Designing a minibinder against an RNA pseudouridylate synthase

The target is an RNA pseudouridylate synthase from Mycoplasmatota, or possibly one domain of it. Enzymes of this family convert uridine in RNA to pseudouridine.

Target sequence: MINFKAKKDDEGRILFKYLVKVCDNVPISRIERLFREKDIKVNNIRVSDKQYKVKEGDLISIYGLIETSKHIDNKANTNINFKVIYEDKNLLIIDKAPNIAMHSEENCLDDQVLKYLNFKKVSSFRPASIGRIDKKTSGLVVYAKNYKTLVEFENKQNKFDKIYQFVSDFDEDVLDITVRLKKDIKNEKMIVDNNFGVKAQTIFYKEGNRKFAKIITGKKHQIRATLAYLKTPILGDIKYGGKFAKRMYLHSYSIKFHDLSDDFKEYNEQVFICYPKW

Starting binder, 65 residues with four helices: MSRRERFRRMMERFRQRLAASGLAAEFDAFWDRIRFPFDSEEEFFDRYGLDDWDDFYFRLRRYFR

Computed backbone of the complex, before any changes:
């Protein structure tokens, strides 16, 4: 018999997903068997509902499961390589360096953030980014520091205003353009196909010599593919026909939050800005 | 090495990378529900409406949040 006591950052997660996250190295078929065989109690009452929403303080007891050795993941060699733009109890907003992957590589941004936060796994929650930017893109990334923040911000992120700064030969004062993008698997990129692609809308504009892209949609390589289609690819964006340079000159410049509810209303209309280092 | 073998090795490497990011169980839950075999990345991405492995990562993470 194994017992878990639900923490604040477990509250609201459905029981099935909670067990997937807290039962390390347990096959999913074994977790599903727990529900079929009614081997789960919450507060000493049998629960077979996969959709039961965990509450802080719940005592979750699992029968017929043997505790396994935890995998020890030592990432002590992670080097923090980001600047903090803003931090409070809910959010960490940082400036990502170019050529740092978001996840799944040595010294990726997620690992750096976990080290910065001194993360210890004590619940089903793990700090996570709200959305993503390309490995070669620099600039703003928003991290949720608790589960309630993650859920609210991820559900509302399509309402946020996101503006990028870039360098290219694009030279119109303003252009609101919608293209249709489809993947080109052979070349591992996106191409414009206005017959079969998925809509991607970008508003390009200038302020003096600085060039900006406000994304209305968030499709893979949207800014890169749209600028290539306009025959003004981003400087250093080799994949999309840009001239060689020491980096790809695309930067996540600002984010403005909208439509956040409840305890998060105070973030609405706040603008966070990160200036590029070029 | 055949296309099928290359794909299977890529899936195994991808699972190992997900384990380092704490998503191995989520991957296994997804994998348990799909039908085999797939012969290539192209077939896998087309079947599930995925752009690439990065897209798969973020969809998996969001589904299990």
């Amino acid at each position: 018999m194994i017992n878990f006591k639900a923490k604040k950052d477990d509250e609201g997660r459905i029981l099935f997903k909670y067990l997937v996250k807290v039962c390390d190295n347990v096959p999913i078929s074994r977790i599903e068997r727990l529900f079929r065989e009614k081997d789960i109690k919450v507060n000493n009452i049998r629960v077979s509902d996969k959709q039961y929403k965990v509450k802080e303080g719940d005592l979750i007891s699992i029968y017929g499961l043997i505790e396994t050795s935890k995998h020890i993941d030592n990432k002590a060699n992670t080097n923090i390589n980001f600047k903090v733009i803003y931090e409070d109890k809910n959010l960490l907003i940082i400036d990502k360096a170019p050529n740092i992957a978001m996840h799944s590589e040595e010294n990726c941004l997620d690992d750096q953030v976990l080290k910065y936060l001194n993360f210890k796994k004590v619940s089903s929650f793990r700090p996570a980014s709200i959305g993503r930017i390309d490995k070669k893109t620099s600039g703003l990334v928003v991290y949720a520091k608790n589960y309630k923040t993650l859920v609210e911000f991820e559900n509302k992120q399509n309402k946020f205003d996101k503006i990028y700064q870039f360098v290219s030969d694009f030279d119109e004062d303003v252009l609101d353009i919608t293209v249709r993008l489809k993947k080109d698997i052979k070349n591992e990129k996106m191409i414009v196909d206005n017959n079969f692609g998925v809509k991607a809308q970008t508003i390009f504009y200038k302020e003096g010599n600085r060039k900006f892209a406000k994304i209305i949609t968030g499709k893979k390589h949207q800014i890169r593919a749209t600028l290539a289609y306009l025959k003004t690819p981003i400087l250093g964006d080799i994949k999309y026909g840009g001239k060689f340079a020491k980096r790809m000159y695309l930067h996540s410049y600002s984010i403005k939050f909208h439509d956040l509810s409840d305890d998060f209303k105070e973030y609405n209309e706040q603008v966070f800005i990160c200036y590029p280092k070029w | 090495m055949s296309r099928r073998e290359r794909f299977r090795r890529m899936m195994e490497r991808f699972r190992q990378r997900l384990a380092a990011s704490g998503l191995a169980a989520e991957f296994d839950a997804f994998w348990d529900r799909i039908r085999f075999p797939f012969d290539s990345e192209e077939e896998f991405f087309d079947r599930y409406g995925l752009d690439d492995w990065d897209d798969f990562y973020f969809r998996l993470r969001r589904y299990f949040r």

The site is broad and rich in charge. Target His103, Ser104 and Arg132 lie in loops, Lys183 and Lys220 offer further positive charge, and a helix presents the acidic Glu154. Target Val20, Ile28 and Ile185 supply nonpolar surface.

All structures and binding effects here are computed, and however believable, none has been measured. Each mutant is made from the best design so far and compared with it. Residues belong to the binder unless identified as the target's.

1. With threonine in place of Arg61 and asparagine in place of Arg65, the mutant scores far below the starting design. Both arginines, near the binder's C-terminus, form salt bridges with target Glu154, and Arg61 also hydrogen bonds to target Ser129. The mutant cannot be placed reliably on the target, but shorter, neutral side chains presumably give up that charge pairing.

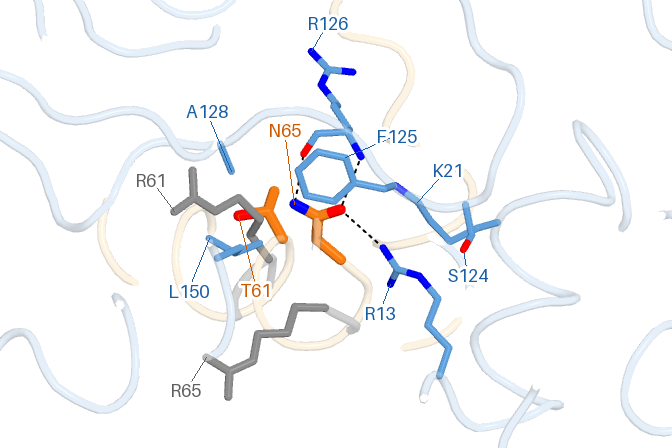
Threonine in place of Arg61 and asparagine in place of Arg65, with old side chains gray, new ones orange and target residues, including Ala128 and Leu150, blue. Dashes in these pictures mark polar contacts in a single prediction; only those that persist from model to model count as bonds in the text.

2. Tryptophan in place of Ala25 and glutamate in place of Phe45 sharply decrease predicted affinity. In helix 2, Ala25 rests against target Val20, whereas the tryptophan lies along target Asn25 to Ile28. In helix 3, Phe45 only grazes target Lys183, and the glutamate finds no lasting partner. Packing shifts elsewhere too, including the loss of Glu42 against target Ile185, so either mutation could be responsible.

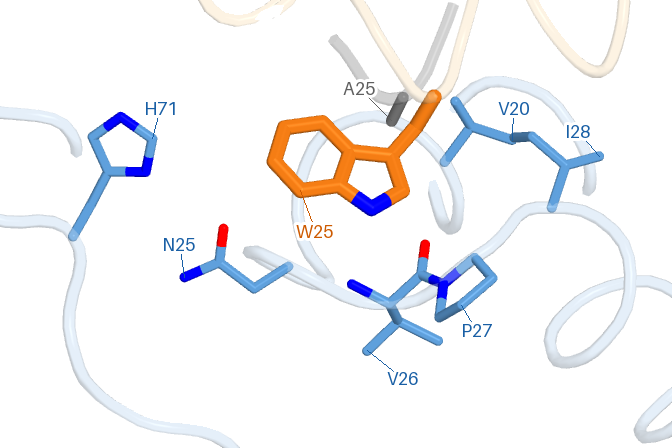
Tryptophan in place of Ala25, with target Val20, Asn25, Val26, Pro27 and Ile28.

3. Glutamine in place of Leu50 and tyrosine in place of Phe58 are predicted to impair binding severely. Loop position 50 loses its backbone hydrogen bond to target Lys183. In helix 4, Phe58 touches target His103 and Arg132, but the tyrosine keeps only the latter. The whole binder shifts, and helix 1 loses contacts with target Ser104.

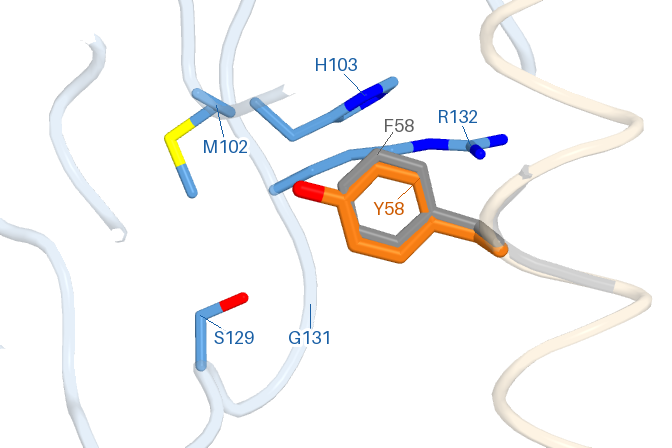
Tyrosine in place of Phe58, with target His103 and Arg132.

4. Predicted affinity decreases greatly with tyrosine in place of Asp52 and glutamate in place of Arg65. The original residues pair with opposite charges, target Lys220 and Glu154 respectively. No dependable model of the complex emerges, though removing one salt bridge and turning the other into a possible repulsion is a likely cause.

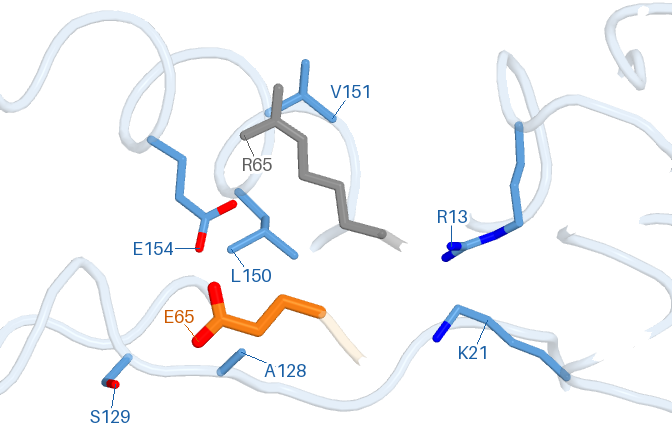
Glutamate in place of Arg65, overlaid on the earlier design's pose, with target Leu150, Val151 and Glu154.

5. The mutant with phenylalanine in place of Glu42 and threonine in place of Tyr57 scores far below the starting design. Glu42 sits against target Ile185, and Tyr57 against target His103. The new binding arrangement is uncertain; threonine may be too small to cover the histidine as an aromatic ring does.

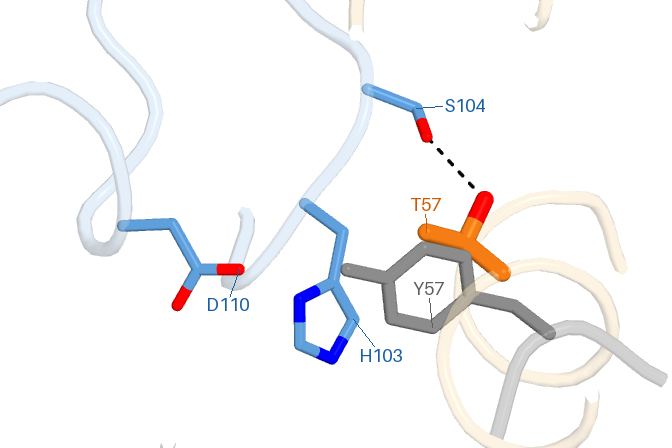
Threonine in place of Tyr57, with target His103, Ser104 and Asp110.

6. Aspartate in place of Glu42 and tyrosine in place of Phe58 leave predicted affinity about the same, and the starting design stays. The shorter acid hardly reaches target Ile185, while Tyr58 retains the ring's contacts with target His103 and Arg132. Tyrosine thus seems tolerable here, which casts suspicion on Gln50 in mutant 3.

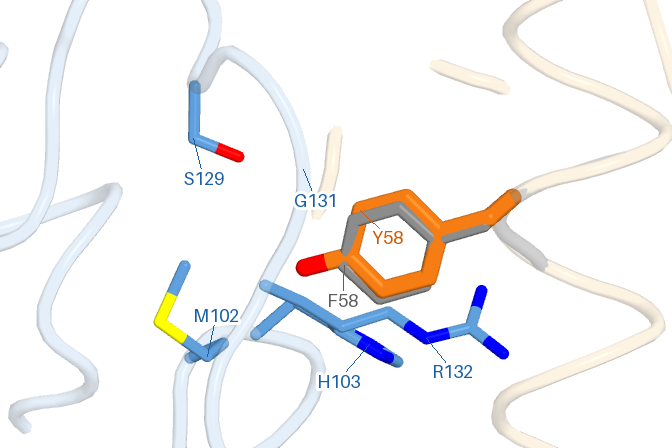
Tyrosine in place of Phe58, with target Met102, His103 and Arg132.

7. Arginine in place of Ala25 and tyrosine in place of Phe58 increase predicted affinity, and both are carried forward. Where alanine simply touches target Val20, Arg25 hydrogen bonds to the backbone of target Val20, Cys23, Asp24 and Val26 and leans on target Ile28. Its long side chain ends in a group well suited to binding exposed carbonyls. Since Tyr58 keeps the same partners as phenylalanine, the arginine is the likelier contributor, although it is not tested alone. Helix 1 meanwhile loses contacts with target Ser104.

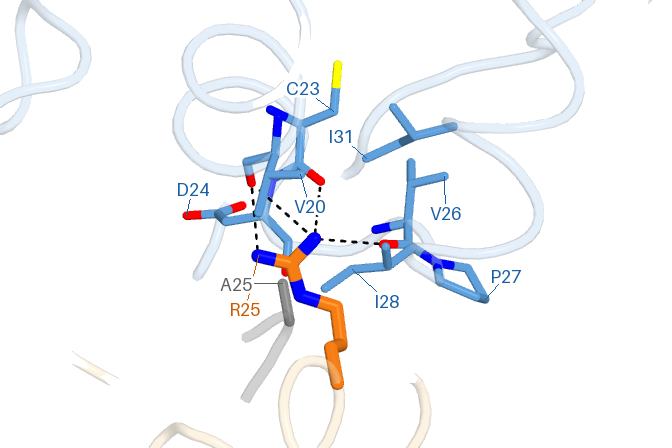
Arginine in place of Ala25, with target Val20, Cys23, Asp24, Val26 and Ile28.

8. With leucine in place of Ala29 and tyrosine in place of Arg65, the mutant scores below the best design so far. Leu29, in helix 2, meets target Ile28 just as alanine does. Tyr65 lies against target Leu150 and Glu154 but lacks arginine's salt bridge to that glutamate and its hydrogen bond to target Asn155. Packing may be a poor substitute for those polar links.

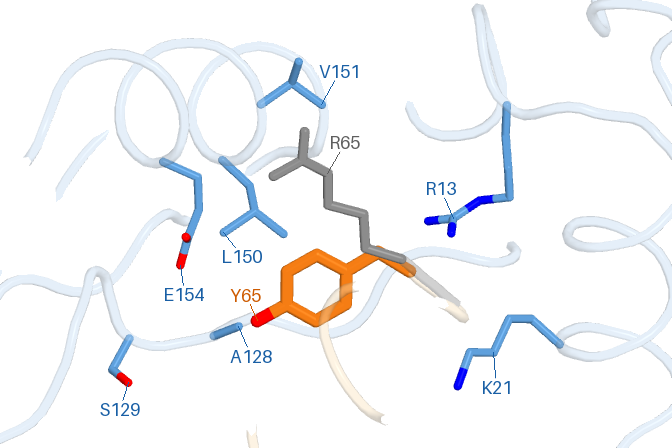
Tyrosine in place of Arg65, with target Arg13, Leu150 and Glu154.

9. Lysine in place of both Phe45 and Tyr63 is predicted to impair binding. In the best design so far, Phe45 rests on target Lys183 and Ile185; Lys45 holds neither, perhaps because a charged side chain suits this partly nonpolar spot poorly. Position 63 keeps its hydrogen bond to target Lys17, which uses the binder's backbone.

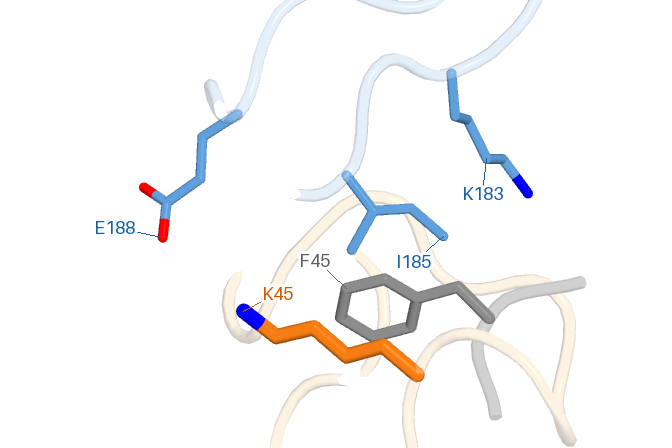
Lysine in place of Phe45, with target Lys183 and Ile185.

10. Arginine in place of Asp52 and glutamate in place of Asp54 bring a large decrease in predicted affinity. Arg52 puts a positive charge beside target Lys220, where aspartate makes a salt bridge. Glu54, in helix 4, still hydrogen bonds to target His103 but loses the bridge to target Arg132, suggesting that length matters as well as charge.

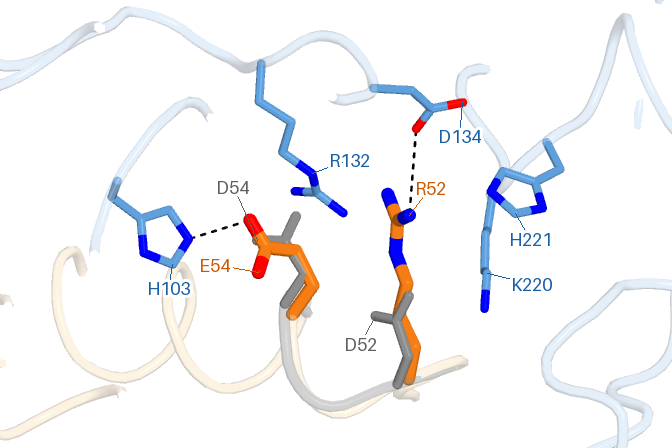
Arginine in place of Asp52 and glutamate in place of Asp54, with target His103, Arg132 and Lys220.

11. Given tryptophan in place of Asp54 and threonine in place of Arg61, the binder scores far below the best design so far. Asp54 links to target His103 and Arg132, and Arg61 to target Ser129 and Glu154. The mutant's placement is too uncertain to read, but neither replacement can form a salt bridge.

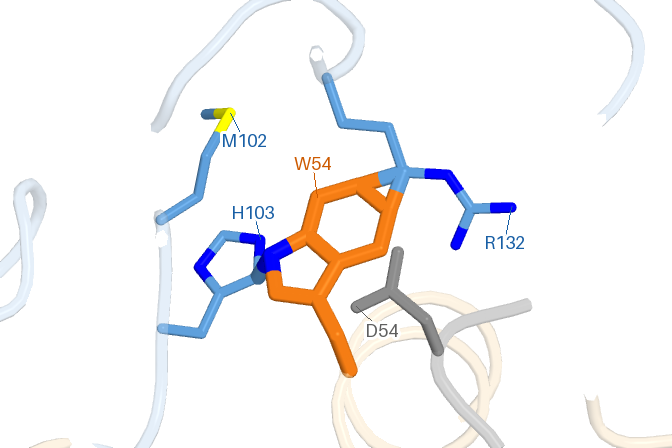
Tryptophan in place of Asp54, with target Met102, His103 and Arg132.

12. Tryptophan in place of Phe45 and aspartate in place of Arg62 are predicted to impair binding greatly. Position 45 trades its packing against target Lys183 and Ile185 for a backbone hydrogen bond to that lysine. Position 62 loses its hydrogen bond to target Asn155 and brings negative charge near target Glu154. Repulsion may explain why neighbouring Arg61 also lets go of target Ser129.

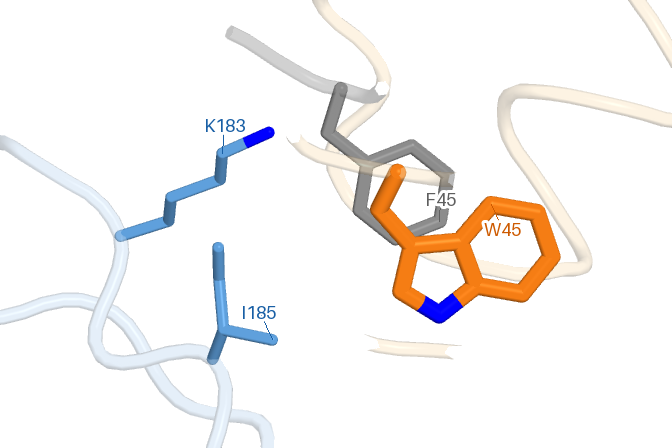
Tryptophan in place of Phe45, with target Lys183 and Ile185.

13. With glutamate in place of Asp54 and isoleucine in place of Phe64, predicted affinity decreases steeply. Phe64, ending helix 4, touches target Ile28, while Asp54 pairs with target Arg132. There is no trustworthy structure to explain the result, but Glu54 also appears in mutant 10, hinting that the longer acid fits badly.

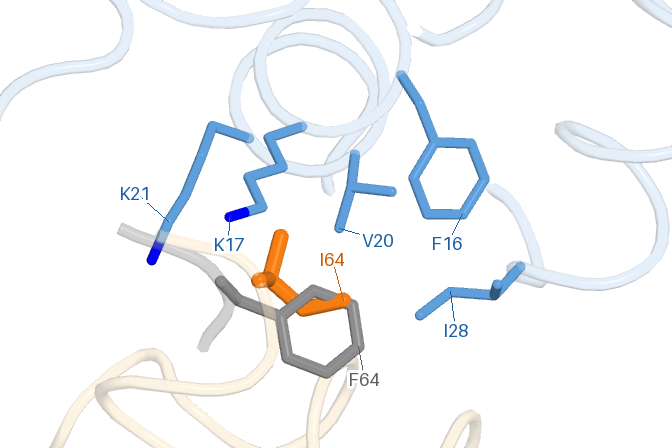
Isoleucine in place of Phe64, with target Val20, Lys21 and Ile28.

14. Lysine in place of Arg17 and arginine in place of Ala20 are predicted to improve binding, and both are kept. Beforehand, Arg17 has no stable target contact and Ala20 only brushes target Ser104. Now Lys17 sits against that serine with a backbone hydrogen bond, while Arg20 stretches along target Ser104, Glu105 and Glu106 and bonds through its backbone to target Lys75. Ser21 also regains its hydrogen bond to target Ser104. Together the mutations seem to settle helix 1 against this acidic loop.

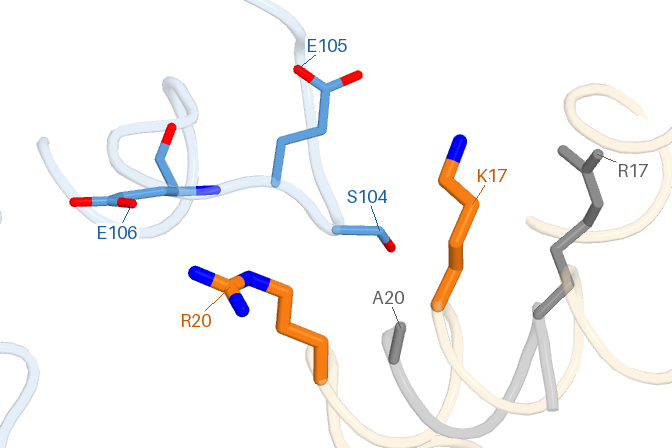
Lysine in place of Arg17 and arginine in place of Ala20, with target Ser104, Glu105 and Glu106.

15. The mutant with leucine in place of Asp51 and tyrosine in place of Arg65 scores far below the best design so far. Leu51 keeps the loop's contact with target Lys220 and adds target Lys183, Glu188 and Lys189. However, position 65 loses its salt bridge to target Glu154, and Lys17 and Arg20 come off target Ser104. These losses apparently outweigh the added packing.

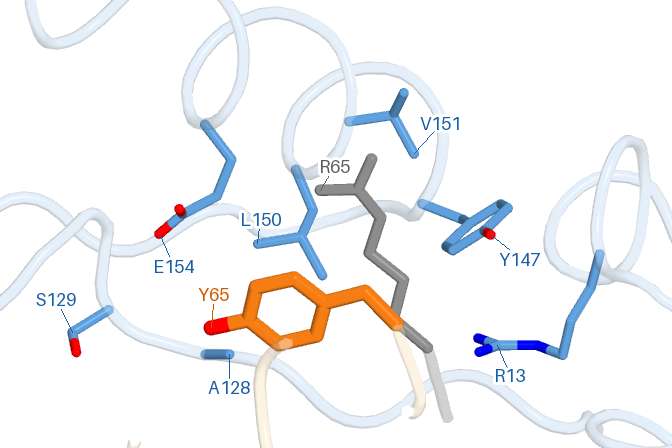
Tyrosine in place of Arg65, with target Leu150, Val151 and Glu154.

16. Phenylalanine in place of Glu42 and tyrosine in place of Arg65 decrease predicted affinity. Phe42 touches target Ile185 as glutamate does, but nearby Phe45 and Asp46 lose their hold on target Lys183. Tyr65 leaves target Glu154 and Asn155 for a patch including target Arg13, Phe125 and Arg126, which seems not to compensate.

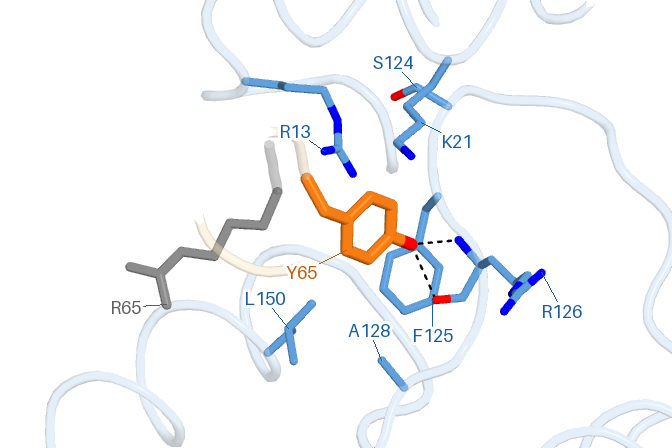
Tyrosine in place of Arg65, with target Arg13, Phe125, Arg126 and Leu150.

17. Phenylalanine in place of Asp51 and glutamine in place of Arg62 are predicted to impair binding. Position 51 moves from target Lys220 to target Lys183 and Met190, while Phe45 loses its packing, possibly through competition between the rings. Gln62 only skims target Glu154 and lacks arginine's hydrogen bond to target Asn155.

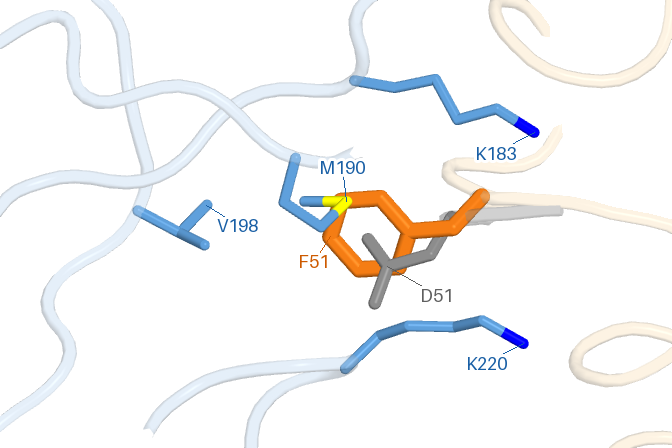
Phenylalanine in place of Asp51, with target Lys183, Met190 and Lys220.

The best design overall is mutant 14, carrying Lys17, Arg20, Arg25 and Tyr58. It scores far above the starting design, and its interface is predicted with confidence.

Final sequence: MSRRERFRRMMERFRQKLARSGLAREFDAFWDRIRFPFDSEEEFFDRYGLDDWDDFYYRLRRYFR

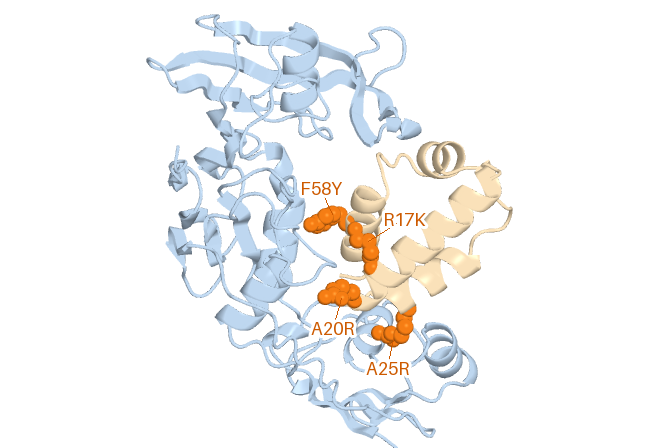
The final complex, with the target pale blue, the binder pale orange and side chains that differ from the start as orange spheres.

The predictions favor a binder that matches this target's charges patch by patch, although paired mutations leave each position's role an inference. Aspartates at 52 and 54 meet target Lys220 and Arg132, while arginines at 61, 62 and 65 engage the region of target Ser129, Glu154 and Asn155. The predicted gains come with long, basic side chains: arginine at 25 reaching the target's backbone, and lysine at 17 with arginine at 20 along the target's Ser104 loop. Aromatic rings provide packing, with tyrosine at 57 and either tyrosine or phenylalanine at 58 against target His103, and phenylalanines at 45 and 64 against target Ile185 and Ile28.

The predictions disfavor positive charge beside target Lys220, negative charge beside target Glu154, a longer side chain at 54 and a charged one at 45. They also argue against trading Asp51 or Arg65 for a bulky uncharged residue, even one that touches more of the target.